# A nanobody against a RelE/ParE family toxin

The target was a type II toxin-antitoxin system RelE/ParE family toxin from Asticcacaulis.

Target sequence: MKVILSPRALSDLMDIAGYIAADNPRRAVSFTDEIEVRCRKLGDMPSAGLLFDEEAGVRRVTHARYNIYYRINTDHVRILRILHGARQVGEDDI

Starting nanobody, numbered sequentially: EVQLVESGGGVVQPGGSLRLSCVASRITFSGNMMAWYRQTPGNQRDWLATIFKNGVKVYADSVKGRFTVSRDNAKNTVYLQMNSLRPEDTALYYCRDPGLFYWGQGTLVTVSS

The two are predicted to dock like this:
């Protein structure tokens, strides 16, 4: 199943990468590669993540202290947000 | 949709130089980071270099001092200058915009005598 990054999720990822790169540019590179790998795995096992918002069909998986929020559509997985795991996240944040 | 087109590959003798180009076809070229990778048959892609929007550059140890990454935002283009080429640099070279999960089509570099 194809995986698509929403504009908000893209902005989230680039903000995180920029934050990491301020102190550790190599880690920023490896982090973005790891996120891509994790997102591609969701294309293979879309139901693996925990339900975050059952009515909206939003699921969540965790990688490296970040939560990846996504939805399963008919022909693709849509990545909605990528947010730090310590952040309190409500449905309006997605 | 972003399309990435690599070019500049070819056949070169050991010790030679090549300059690769990667052109993004979107209206805006605004990636926070752009990267170069290479791949030989049967192997995973190896990361080589990354250039961030703010001009910071990072290199893999295997190419540090020989390769230089640069970008021209007005042309939506990222470059890889490859100097002092060796036979082990023979590979298919890709550019990448990590935020869009896209790979370019690749450009072949062959270093042989």
């Amino acid at each position: 199943m194809k995986v698509i990054l929403s504009p908000r999720a893209l902005s989230d990822l680039m903000d995180i990468a920029g934050y990491i790169a301020a102190d550790n540019p190599r880690r920023a590179v490896s982090f973005t590669d790891e996120i891509e790998v994790r997102c591609r795995k969701l294309g293979d096992m879309p139901s693996a993540g925990l339900l975050f918002d059952e009515e909206a069909g939003v699921r969540r998986v965790t990688h490296a202290r970040y939560n990846i929020y996504y939805r399963i559509n008919t022909d693709h997985v849509r990545i909605l947000r990528i947010l730090h795991g310590a952040r309190q996240v409500g449905e309006d944040d997605i | 949709e972003v399309q990435l087109v690599e070019s500049g590959g070819g056949v070169v003798q050991p010790g030679g130089s090549l300059r690769l180009s990667c052109v993004a076809s979107r209206i805006t070229f605004s990636g926070n980071m752009m990267a170069w990778y290479r791949q030989t048959p049967g192997n995973q892609r190896d990361w080589l270099a990354t250039i961030f929007k703010n001009g910071v550059k990072v290199y893999a140890d295997s190419v540090k001092g020989r390769f230089t990454v640069s970008r021209d935002n007005a042309k939506n283009t990222v470059y890889l200058q490859m100097n002092s080429l060796r036979p082990e640099d023979t590979a298919l070279y890709y550019c990448r915009d990590p935020g869009l999960f896209y790979w370019g089509q690749g450009t072949l570099v062959t270093v042989s005598s």

All structures and effects on binding were computed, not measured.

## CDR3 and CDR2 along the target's helices

R96→G + F101→Y, both in the binder's CDR3, was strongly disfavored by the calculation. R96 had formed salt bridges with target D33 and E36, while F101 had rested against target L5, E36 and C39. Glycine removed the charge and tyrosine added a hydroxyl, but without a reliable model of the complex, their effects could not be separated.

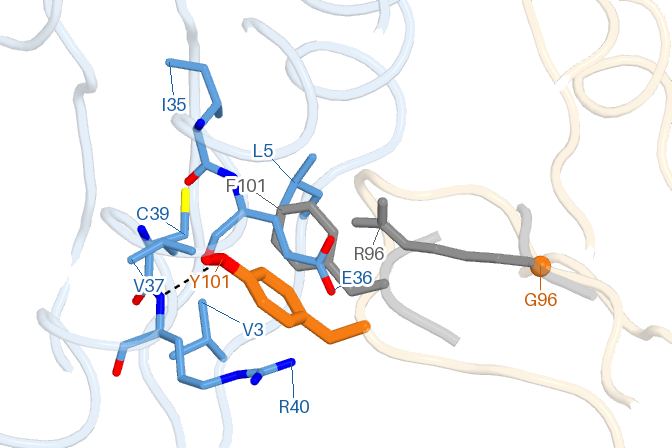
R96→G + F101→Y near target L5, E36 and C39, with old side chains gray, new ones orange and target residues blue. Here and below, any dashes link polar atoms that lie close in one sampled model; only those that persist from model to model count as bonds in the text.

F52→V, in CDR2, was predicted to impair binding. The ring had covered target A21, P25, A28 and V29. No dependable placement emerged, and valine was probably too small to span this nonpolar patch.

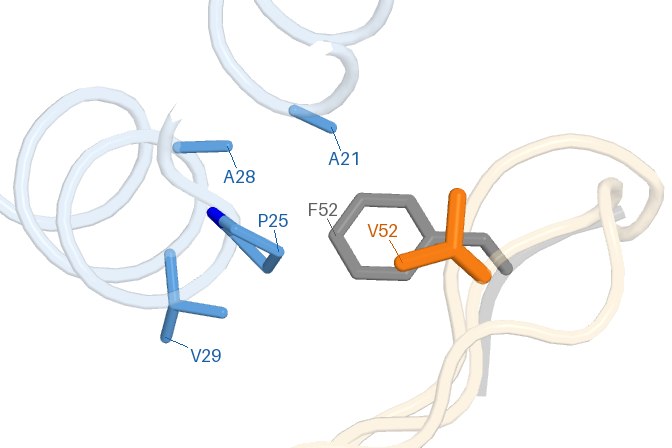
F52→V with target A21, P25, A28 and V29.

T50→M, also in CDR2, was inferior by the score. Threonine had sat against target V29. The complex became uncertain, perhaps because the longer methionine fitted that space poorly.

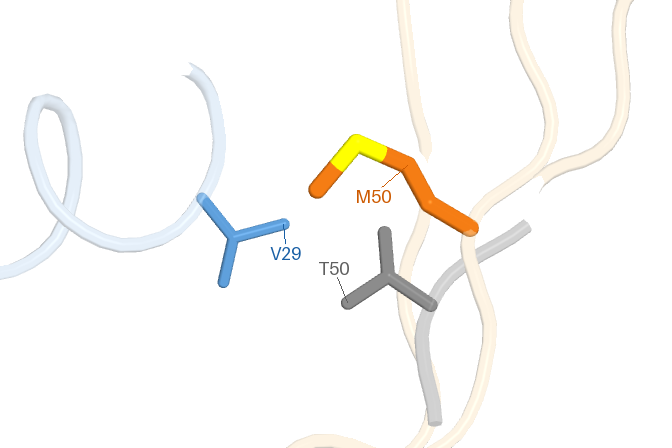
T50→M beside target V29.

The calculation disfavored T50→S + L100→G. These mutations trimmed side chains that had touched target V29 and L10, respectively. The binder's position was unresolved, and neither mutation could be blamed individually.

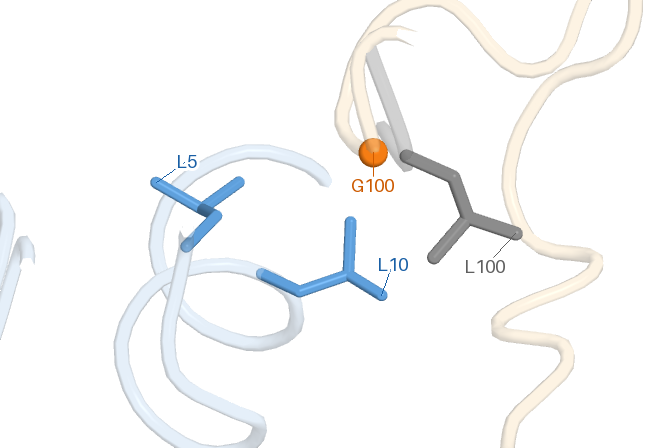
L100→G with target L5 and L10.

## CDR1 and the surface around target M14

F29→Y + S30→G + N32→Y + G99→I was predicted to improve binding greatly. In CDR1, F29 had made no lasting contact, whereas Y29 lay against target P7, L10 and M14. N32 had only grazed target M14, but Y32 covered M14, A17 and G18 and hydrogen-bonded to the G18 backbone. Position 30 stayed out of contact.

In CDR3, I99 settled against target L13 and M14, which glycine had merely brushed. Binder F101 also gained target L13 and I35, and framework W103 hydrogen-bonded to target E36. Burying more nonpolar surface plausibly explained the gain, though no single mutation could be credited. This became the best design so far.

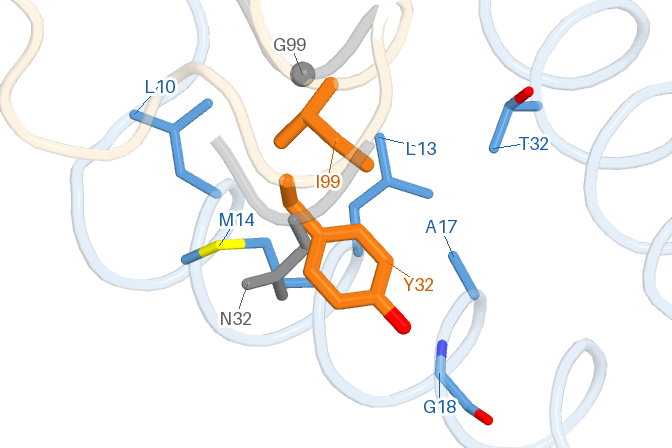
G99→I and N32→Y with target L13, M14, A17 and G18.

Y29→G + F52→I was computed to be highly unfavorable. Glycine gave up the tyrosine's packing on target P7, L10 and M14. Isoleucine scarcely reached target A21, where F52 had also covered P25 and A28. Both patches lost an aromatic ring, which likely left them poorly covered.

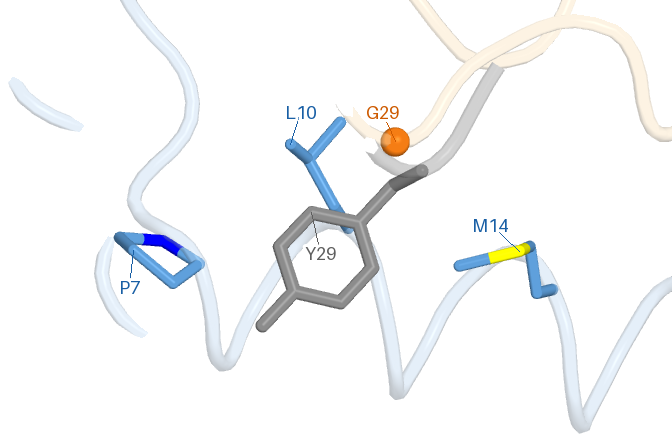
Y29→G with target P7, L10 and M14.

## CDR2 and the CDR3 loop

F52→L + V58→D + R96→N + L100→A was far inferior by the score. L52 only skimmed target A21 and P25, and A100 hardly reached target L10. Neutral N96 lost the salt bridges to target D33 and E36. D58 traded packing on target P25 and R26 for a salt bridge with R26, and binder M33 picked up target A28, but these gains apparently could not offset the losses.

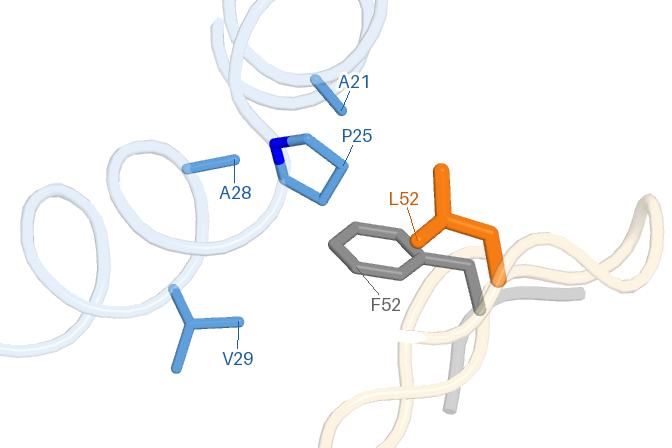
F52→L with target A21, P25, A28 and V29.

K57→T left predicted binding essentially unchanged. Neither side chain at this CDR2 position engaged the target consistently, and the mutation was not kept.

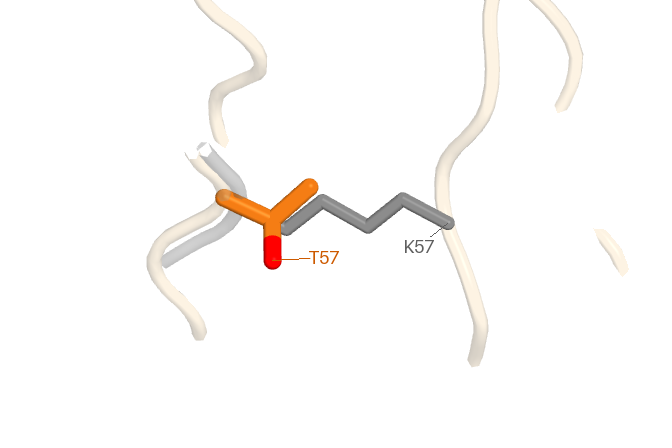
K57→T, with no target residue close enough to draw.

The calculation was likewise indifferent to K53→S. Neither lysine nor serine held a contact, although binder V58 lost its packing on target R26. The best design so far stayed the same.

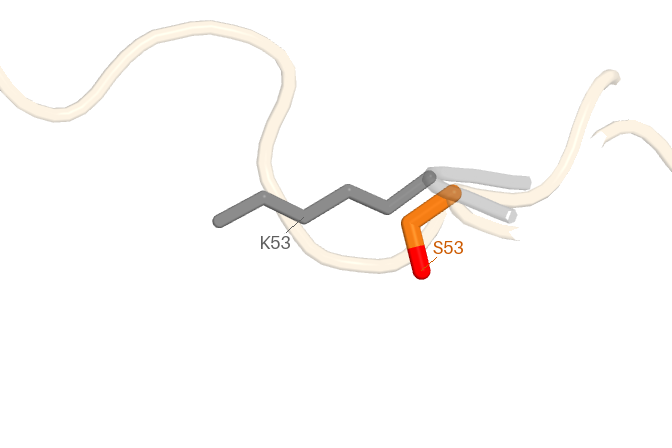
K53→S, with no target residue nearby.

K53→S + L100→G was favored by the calculation, and both mutations were carried forward. S53 remained out of contact, and G100 only brushed target L10, against which leucine had packed. Since K53→S alone had been neutral, the gain pointed to L100→G, at least alongside S53. The contacts did not explain it, though glycine may have eased the loop's fit. Its earlier loss had come with T50→S and before the changes around target M14.

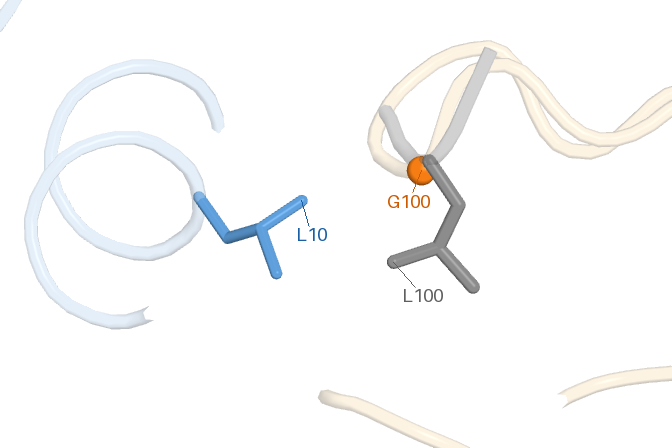
L100→G beside target L10.

Y29→L + T50→L + V56→Y + V58→M was predicted to impair binding severely. Y29 had hydrogen-bonded to the backbone of target P7 and lain against L10, S11 and M14. Leucine could not supply that bond. The CDR2 mutations all added bulk near target P25, R26 and V29. Crowding was plausible, but no trustworthy complex was obtained to show it.

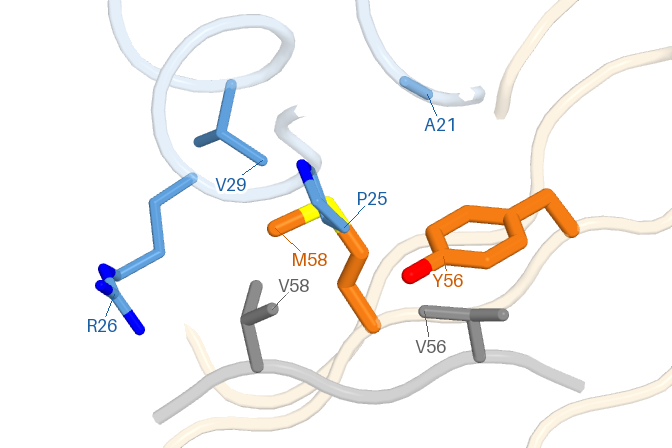
V58→M and V56→Y with target A21, P25, R26 and V29.

T50→H was computed to be strongly unfavorable. Histidine still touched target V29, but contacts shifted elsewhere. Binder Y29 lost target L10 and S11, and binder Y32 lost A17. Meanwhile, binder M33, S53 and I99 gained target A17, M14 and L10, respectively. The larger ring seemed to have changed how the whole nanobody sat.

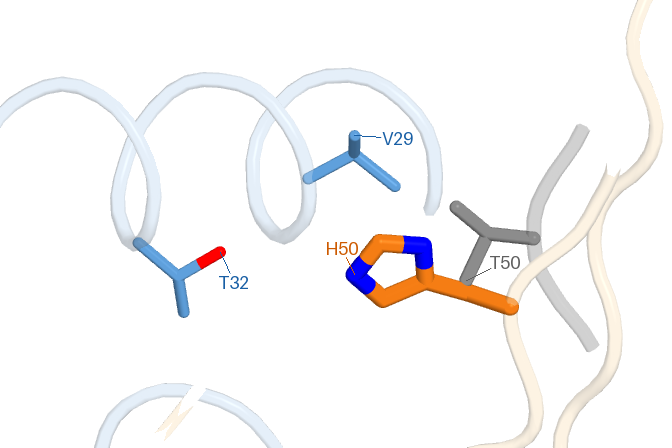
T50→H with target V29 and T32.

## Where CDR1 and CDR3 meet the target

The calculation heavily disfavored Y32→H + F101→N. Y32 had covered target M14, A17 and G18, and F101 had nestled among target L5, L13, I35, E36 and C39. Smaller, more polar replacements probably suited these largely nonpolar surfaces poorly, though the resulting model was too uncertain to inspect.

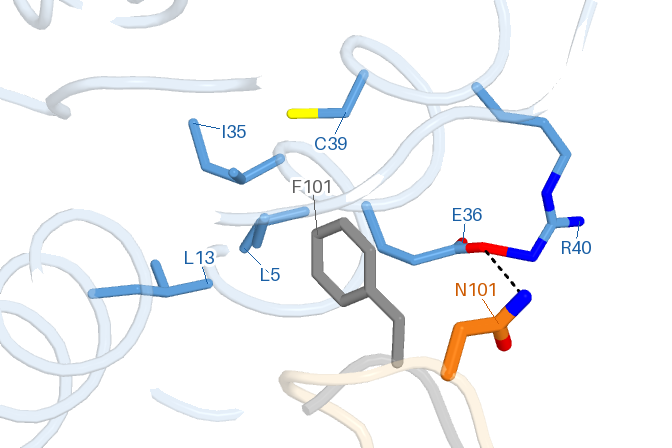
F101→N with target L5, L13, I35, E36, C39 and R40.

R96→H + I99→D was markedly inferior by the score. H96 made a hydrogen bond to target E36 in place of the salt bridges to D33 and E36. D99 still touched target M14 but lost L13, and placed a charge against a nonpolar surface. Binder M33 and F52 gained contacts while Y29 and Y32 lost some, suggesting a shifted interface.

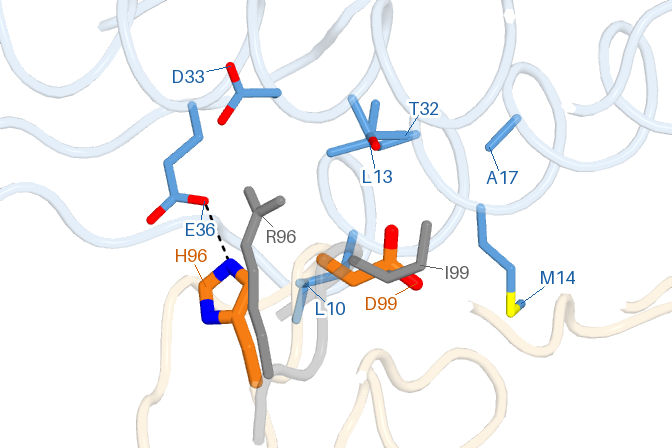
I99→D and R96→H with target L13, M14, D33 and E36.

G31→L, in CDR1, was predicted to improve binding and joined the best design so far. Neither glycine nor leucine made a lasting contact. Neighboring Y32 gained a hydrogen bond to the backbone of target M14 while releasing A17 and G18, and binder Y29 released target S11. The benefit was presumably indirect, perhaps through the shape of the loop.

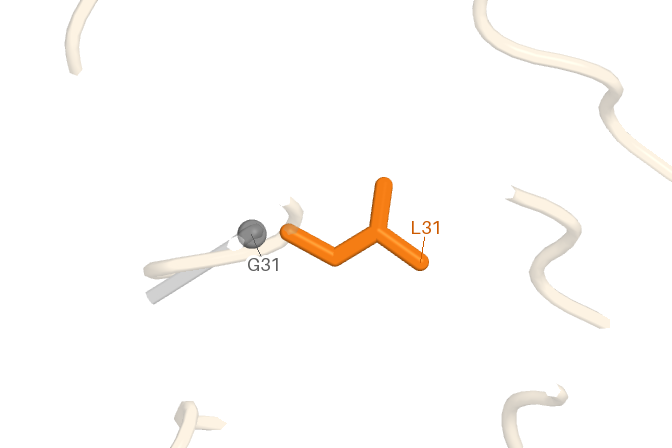
G31→L, with no target residue within drawing range.

Y32→R + F101→H was computed to be very unfavorable. Y32 had both packed against target M14 and bonded to its backbone. F101 had filled its mostly nonpolar site while making a backbone hydrogen bond with target R40. The variant could not be placed reliably, and added charge and polarity were the likely causes.

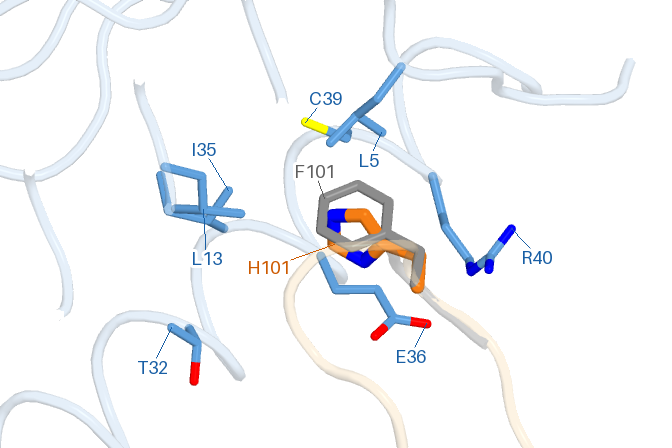
F101→H, laid onto the earlier design's pose, with target L5, L13, I35, E36, C39 and R40.

T50→F + Y59→F + P98→L + F101→Y was predicted to weaken binding sharply. F50 still met target V29, but F59 lost the backbone hydrogen bond to target R26. At position 98, leucine touched target V29 where proline had touched T32. Y101 gained target T32 but lost C39 and the R40 bond. Although binder V58 regained target R26, framework Y37 lost its bond to target D33, W47 lost target V29, and R96 lost its bond to the target T32 backbone. The added bulk may have displaced the binder.

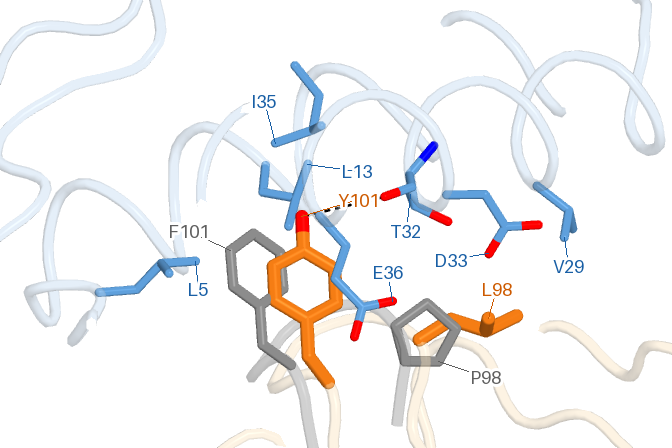
F101→Y and P98→L with target L5, L13, V29, T32, I35 and E36.

## What the target asks of a binder

The best design overall carried F29→Y + S30→G + G31→L + N32→Y + K53→S + G99→I + L100→G. It was far superior to the start by the score, and its interface was modelled with confidence.

Final sequence: EVQLVESGGGVVQPGGSLRLSCVASRITYGLYMMAWYRQTPGNQRDWLATIFSNGVKVYADSVKGRFTVSRDNAKNTVYLQMNSLRPEDTALYYCRDPIGFYWGQGTLVTVSS

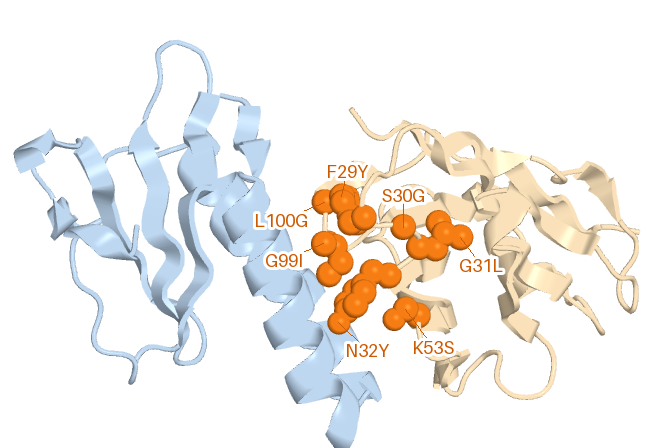
The final complex, with the target pale blue, the binder pale orange and side chains that differ from the start as orange spheres.

The predictions favor broad nonpolar coverage of the target's helices. Binder Y29, Y32 and I99 covered the patch formed by target L10, L13 and M14. F52 spanned target A21, P25 and A28, and F101 sat among target L5, L13, I35 and C39. Designs with smaller or more polar residues at these positions all fared worse, although most carried other mutations too.

They also favor a long, positive side chain at binder position 96, facing target D33 and E36, which framework Y37 and W103 supported with hydrogen bonds. Opposite target V29, compact T50 was preferred, and bulkier residues there are best avoided. Binder positions 53 and 57 tolerated the small polar residues tried. Finally, the calculation favored L31 and, in the later background, G100, suggesting that loop residues can matter even when they make little contact with the target.